Designing a minibinder against a single-stranded DNA-binding protein

The target in this talk was a single-stranded DNA-binding protein from Atopobiaceae, a member of a family that coats exposed single strands of DNA. The sequence used may be one domain of the full protein.

Target sequence: MNICHITVSGRLTDDAKVGDTTSGGRYVRFSVARNRREHGEEVTEYYSCTWFGDYAAKASRSLTKGTKVCVEGDFSTRYYERETSDIPGVSLDVRVSALDVLSPRRQGQAPGTSIDAKTPMGMRPAPQ

The binder was a small helical protein of 63 residues, and this was its starting sequence.

Starting binder: NVYDDPEFGRLLLADIERFERFFARALARGEGAEAFSPEDREYFDWSRDQYVEWRRRQARAAQ

The site on the target was a mixed surface. Strands supplied T21, G24, G25, Y27, R29, W51, F52 and the stretch from R95 to D100. A helix supplied D54, Y55 and K58, and loops supplied T22, S23 and G53. It therefore offered exposed aromatic rings, a few charges of both signs, and backbone groups open to hydrogen bonding.

The binder met this surface with an opening loop and two helices. In the loop, V2 packed on W51, Y55 and A98, while D5 hydrogen-bonded to Y55. On helix 1, E7 paired with K58, F8 and L11 lay against Y55, and R18 and F22 reached S23. On helix 2, D40 bonded to T21 and S23, Y43 and W46 covered F52, and Q50 bonded to the backbone of S97.

The effects described here, like the structures, were computed from modelled interfaces and not measured. Whether any of these designs really binds is unknown. Each mutant was compared with the parent, meaning the best design so far, and a mutation was carried forward only if it was predicted to beat that parent.

We began at the tip of the binder's opening loop, with N1S. Binding-wise, this mutant was predicted to be improved, so S1 entered the parent. The contacts don't explain why. N1 only grazed the target's D100, and S1 did the same. Both side chains are small and polar, and nothing else at the interface was seen to shift.

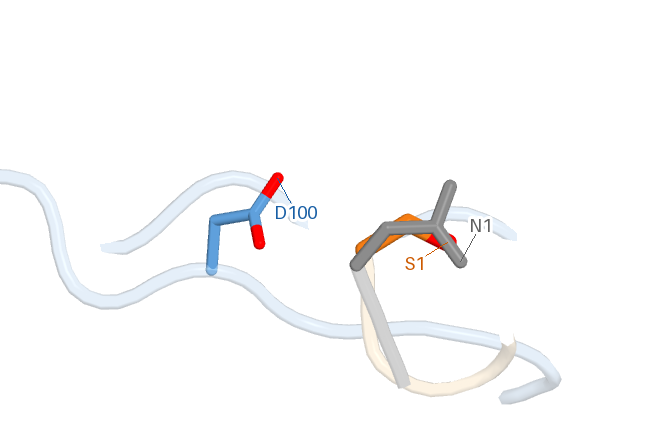
Close-up of N1S beside the target's D100, with the old side chain in gray, the new one in orange and the target in blue. Here and below, any dashes link polar atoms that lie close in one sampled model; the text goes by what most predictions agree on, which may be fewer bonds.

The next mutation was Y43A, in the middle of helix 2. Against the target, this mutant was predicted to perform worse than the parent, which stayed as it was. Y43 had packed on G25, R26, F52 and G53 and hydrogen-bonded to the backbone of G53. A43 kept only F52. Elsewhere, D15 gained a hydrogen bond to the backbone of D54, but the salt bridge between the binder's D49 and the target's R95 disappeared. The likely reason is that alanine has neither the ring nor the hydroxyl to replace what tyrosine did.

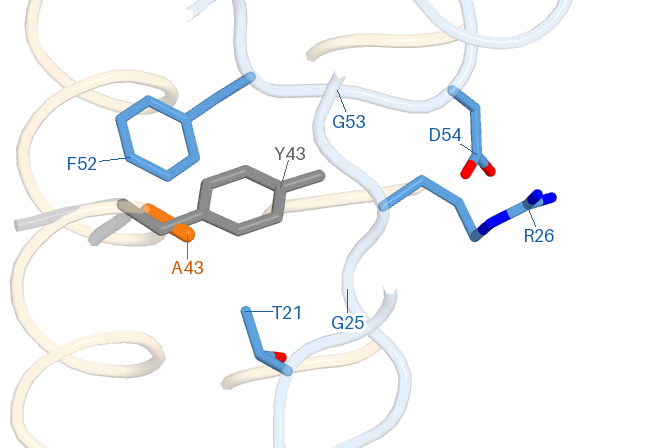
Close-up of Y43A with the target's T21, G25, R26, F52, G53 and D54.

Then came F22K, on helix 1. If it went ahead, the parent was expected to be the better binder of the target by a wide margin, so F22 stayed. In the parent, F22 packed on S23. For K22 the model gave no placement firm enough to read, so its new contacts can't be described. A plausible reason is that a charged, flexible lysine is a poor substitute for a greasy aromatic ring.

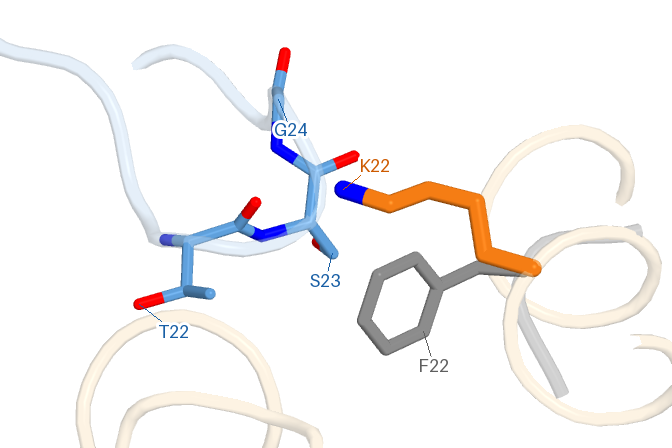
Close-up of F22K, laid onto the earlier design's pose, with the target's T22, S23 and G24.

Near the start of helix 1, the mutation was E7V. Its binding outlook was likely negative, and strongly so, and the parent was kept. E7 had formed a salt bridge with the target's K58. Valine has no charge, so it can't form that pairing, and this probably contributed to the fall. The modelled pose was again too uncertain to show what V7 did instead.

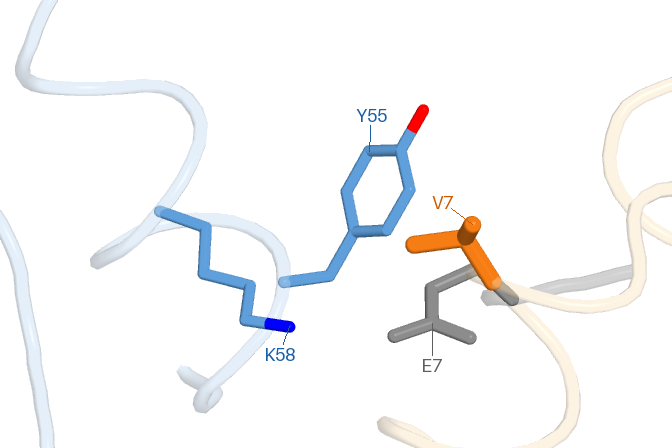
Close-up of E7V, laid onto the earlier design's pose, with the target's Y55 and K58.

We returned to position 22 with F22N. Due to this mutation, the interaction was predicted to be badly undermined, and the parent did not change. Asparagine is uncharged, so lysine's charge can't be the whole story at this position. What K22 and N22 share is the loss of a hydrophobic aromatic ring over S23, and that is the simpler inference. Here too, the new pose could not be relied on for detail.

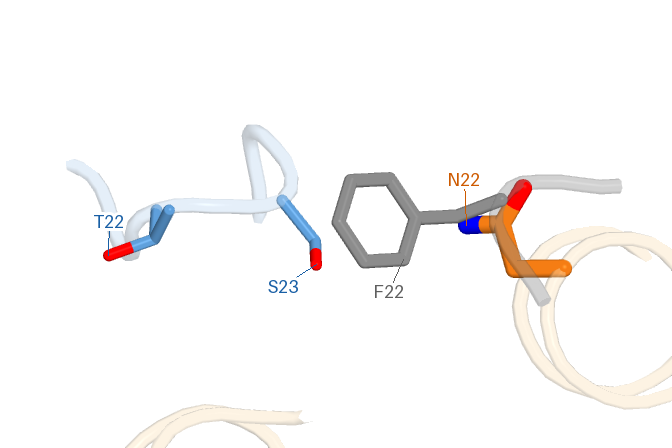
Close-up of F22N with the target's T22 and S23.

One turn along from E7 sat the next mutation, F8N. This mutant was predicted to lose much of its affinity, and F8 was retained. Both F8 and N8 packed on Y55, so the contact survived in name. However, asparagine is smaller and polar, and it probably made a weaker partner for the tyrosine ring. There were losses further away as well: R18 gave up its hydrogen bonds to S23, and D40 no longer packed on T21.

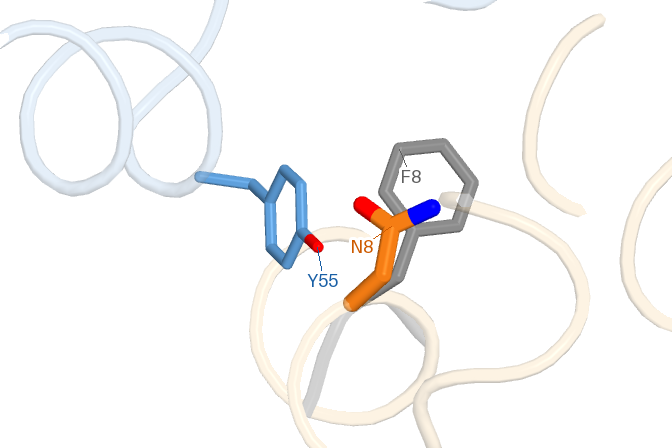
Close-up of F8N with the target's Y55.

In the opening loop, D5M was tried. Binding-wise, this mutant was predicted to be severely impaired, and the parent held. D5 had both packed on Y55 and hydrogen-bonded to it. Methionine can offer bulk, but its side chain has no carboxylate to keep that hydrogen bond, which may be why it fared so poorly. No trustworthy arrangement emerged for M5.

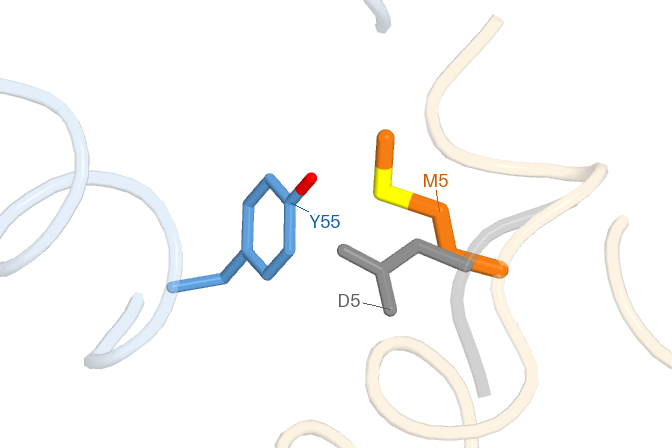
Close-up of D5M, laid onto the earlier design's pose, with the target's Y55.

At the beginning of helix 2 we had E39L. Against the target, this mutant was predicted to perform better than the parent, and L39 was carried forward alongside S1. E39 had made only slight contact with T21 and F52. L39 packed on both and also reached Y27. R18 now touched G24, while E42 lost its packing on R95 and Y43 lost its packing on R26. The gain probably came from putting a hydrophobic side chain, in place of a charged one, against a surface containing two aromatic rings.

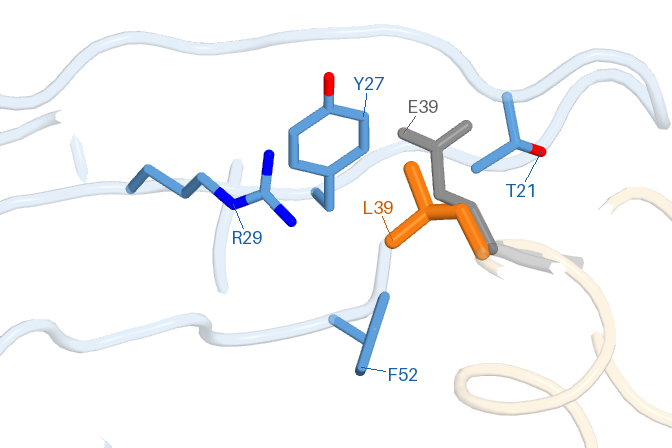
Close-up of E39L with the target's T21, Y27, R29 and F52.

Position 43 came up again, this time as Y43V. If this went ahead, the parent was expected to remain the better binder of the target, so Y43 stayed. V43 packed on F52 but lost T21, G25 and G53, along with the hydrogen bond to the backbone of G53. The salt bridge between D49 and R95 went too, as it had with Y43A. There were some gains, with V2 packing on W51 and L11 on K58. Valine is bulkier than alanine, yet it still lacks a ring and a hydroxyl, which fits the similar result.

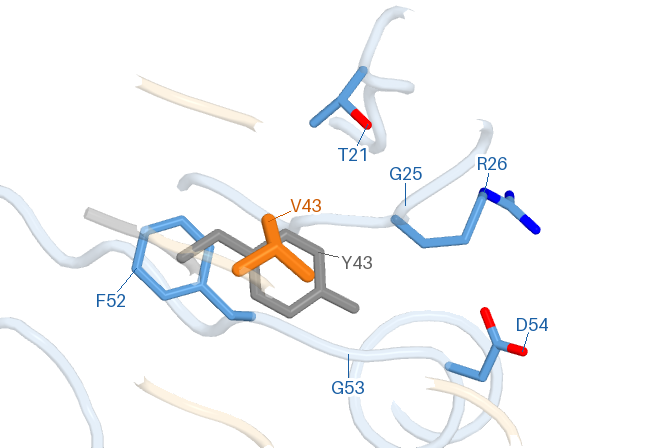
Close-up of Y43V with the target's T21, G25, R26, F52, G53 and D54.

Just before helix 2, in the loop, the mutation was S37Q. The binding outlook was likely negative, by a large amount, and the parent was unchanged. The residue itself gives little explanation, because S37 and Q37 both made only marginal contact with T22. The changes lay elsewhere. R18 lost its packing on G24, D49 lost its salt bridge with R95, and Q50 lost its hydrogen bond to the backbone of S97. The longer side chain may have disturbed how the binder sat, but the contacts alone don't establish that.

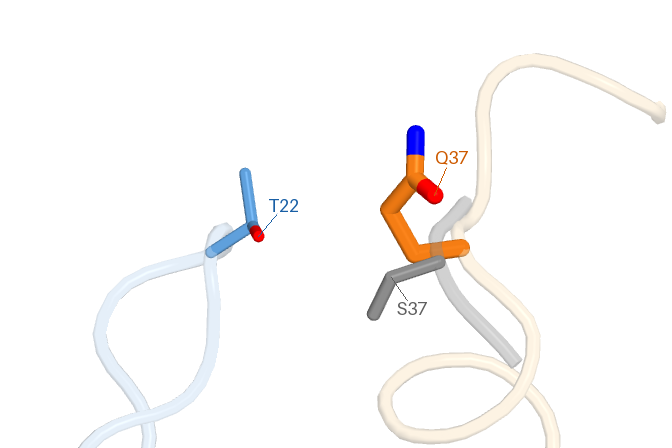
Close-up of S37Q with the target's T22.

Back on helix 1, position 8 was revisited with F8Y. Due to this mutation, the interaction was predicted to be reinforced, and Y8 joined S1 and L39 in the parent. Y8 packed on Y55, just as F8 had. In addition, V2 now packed on W51, and Y3 formed a hydrogen bond to the backbone of S97. Tyrosine keeps the aromatic ring that asparagine lacked, which fits both results at this position. Why it should surpass phenylalanine is less clear, since no new hydrogen bond from Y8 itself was seen.

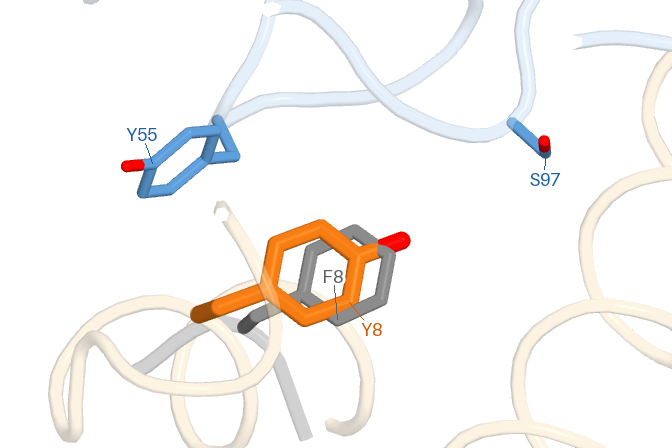
Close-up of F8Y with the target's Y55 and S97.

On helix 2, the next mutation was W46F. This mutant was predicted to lose affinity heavily, and W46 was kept. W46 had packed on F52, G53 and R95 and hydrogen-bonded to the backbone of V96. F46 still covered F52 and R95, but it lost G53 and the hydrogen bond. Phenylalanine is aromatic but smaller, and its side chain can't hydrogen-bond as tryptophan's can, which offers a reasonable explanation. Y3 also lost its bond to the backbone of S97.

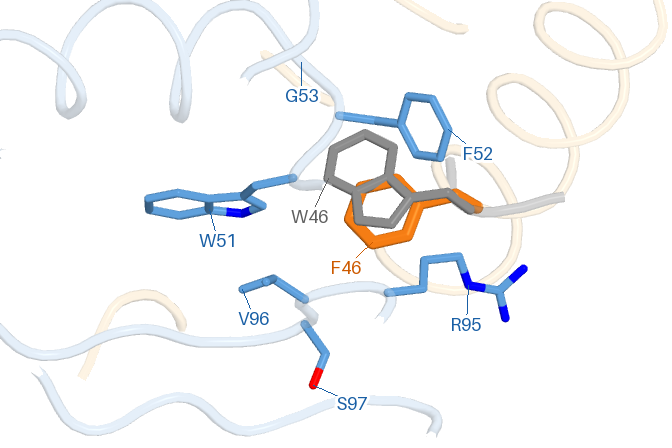
Close-up of W46F with the target's W51, F52, G53, R95, V96 and S97.

F19L followed, on helix 1. Binding-wise, this mutant was predicted to be greatly impaired, and the parent stood. The contacts are silent here: F19 lay at the fringe of the interface near S23, L19 did the same, and nothing else changed. Leucine is hydrophobic too, but it has no ring. The effect might lie within the binder's own packing, though that is only a guess.

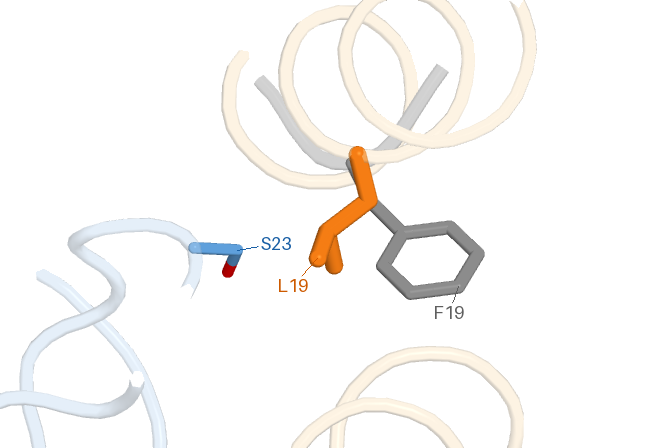
Close-up of F19L with the target's S23.

A third substitution at position 22 was F22H. Against the target, this mutant was predicted to perform worse than the parent, though the drop was less severe than with lysine or asparagine. F22 remained. H22 still packed on S23, and no other contact changed. Histidine keeps an aromatic ring but is more polar than phenylalanine, so an intermediate result makes chemical sense.

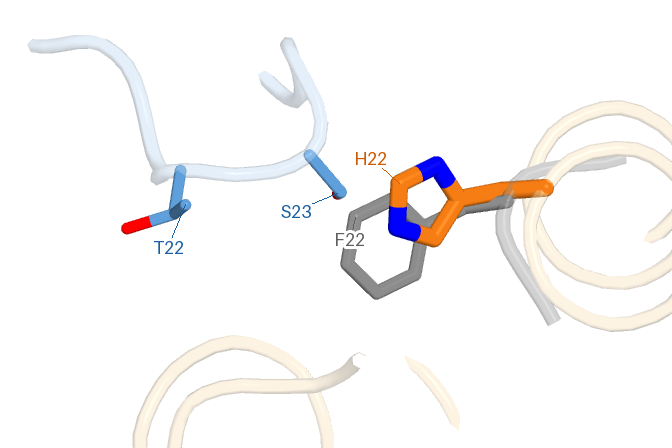
Close-up of F22H with the target's T22 and S23.

W46T then tested a much smaller side chain on helix 2. If it went ahead, the parent was expected to be by far the better binder of the target, and W46 stayed in place. T46 touched F52 and R95 and even gained a hydrogen bond to R95. It did not recover the packing on G53 or the bond to the backbone of V96, the same two contacts missing from F46. Q50 also lost its bond to the backbone of S97. The new polar contact evidently did not make up for losing tryptophan's large ring system.

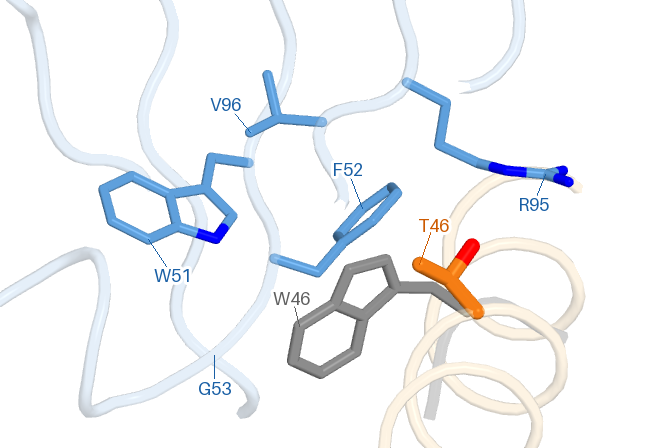
Close-up of W46T with the target's W51, F52, G53, R95 and V96.

At position 43 we also had Y43F. Its binding outlook was likely negative, and the parent was retained. This was a puzzle, because F43 packed on more of the target than Y43 did, adding T21, R26 and G53 to G25 and F52. Meanwhile, Y3 lost its bond to the backbone of S97, and W46 lost its packing on R95. The mutation removes only a hydroxyl, so that group may matter. Still, the parent's model at this stage showed no hydrogen bond from Y43, and the case is not settled.

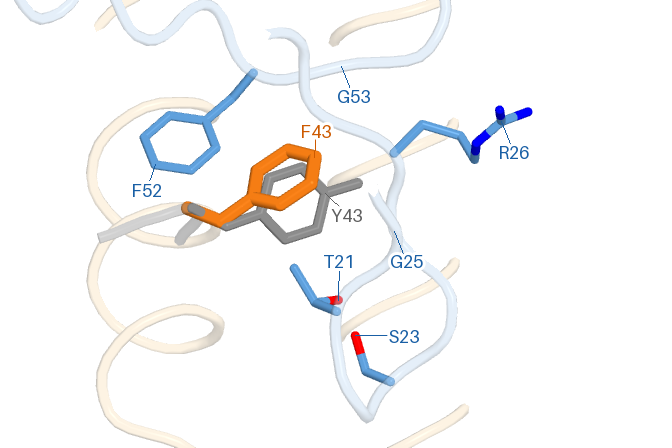
Close-up of Y43F with the target's T21, S23, G25, R26, F52 and G53.

The overall best design therefore carried three mutations, N1S, E39L and F8Y, and was predicted to be far better than the starting binder.

Final binder: SVYDDPEYGRLLLADIERFERFFARALARGEGAEAFSPLDREYFDWSRDQYVEWRRRQARAAQ

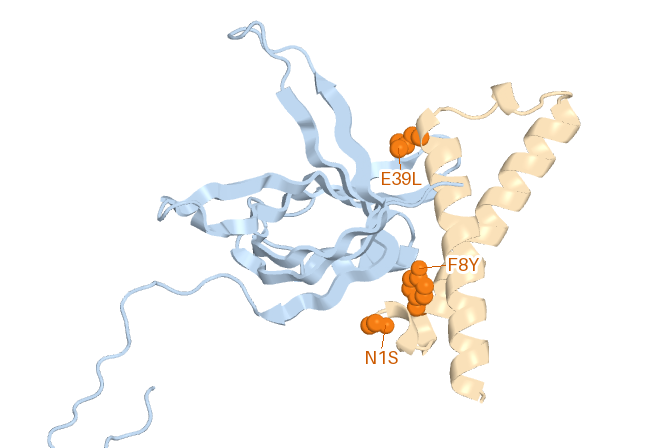
The whole final complex, with the target in pale blue, the binder in pale orange and the side chains that differ from the start as orange spheres.

So what does this target want from a binder? The predictions favor a tryptophan at position 46, over F52, G53 and R95 and bonded to the backbone of V96; neither a smaller ring nor a small polar residue replaced it. They favor tyrosine at 43, where losing the ring or just the hydroxyl was costly, even when packing looked generous. Position 8 calls for an aromatic residue against Y55, with tyrosine ahead of phenylalanine and asparagine well behind. Position 22, over S23, favors phenylalanine, with polar or charged replacements best avoided.

Position 39 rewards a hydrophobic side chain that can lie against T21, Y27 and F52. In the loop and early helix 1, the predictions favor keeping acids: D5 for Y55 and E7 for K58, though each was tested by only one substitution. F19 and S37 are also best left alone, even though their contacts don't show why, and the benefit of S1 is equally unexplained. In general, the predictions favor matching aromatic and greasy surfaces with the same, keeping charges where they have a partner, and not trusting a longer list of contacts by itself.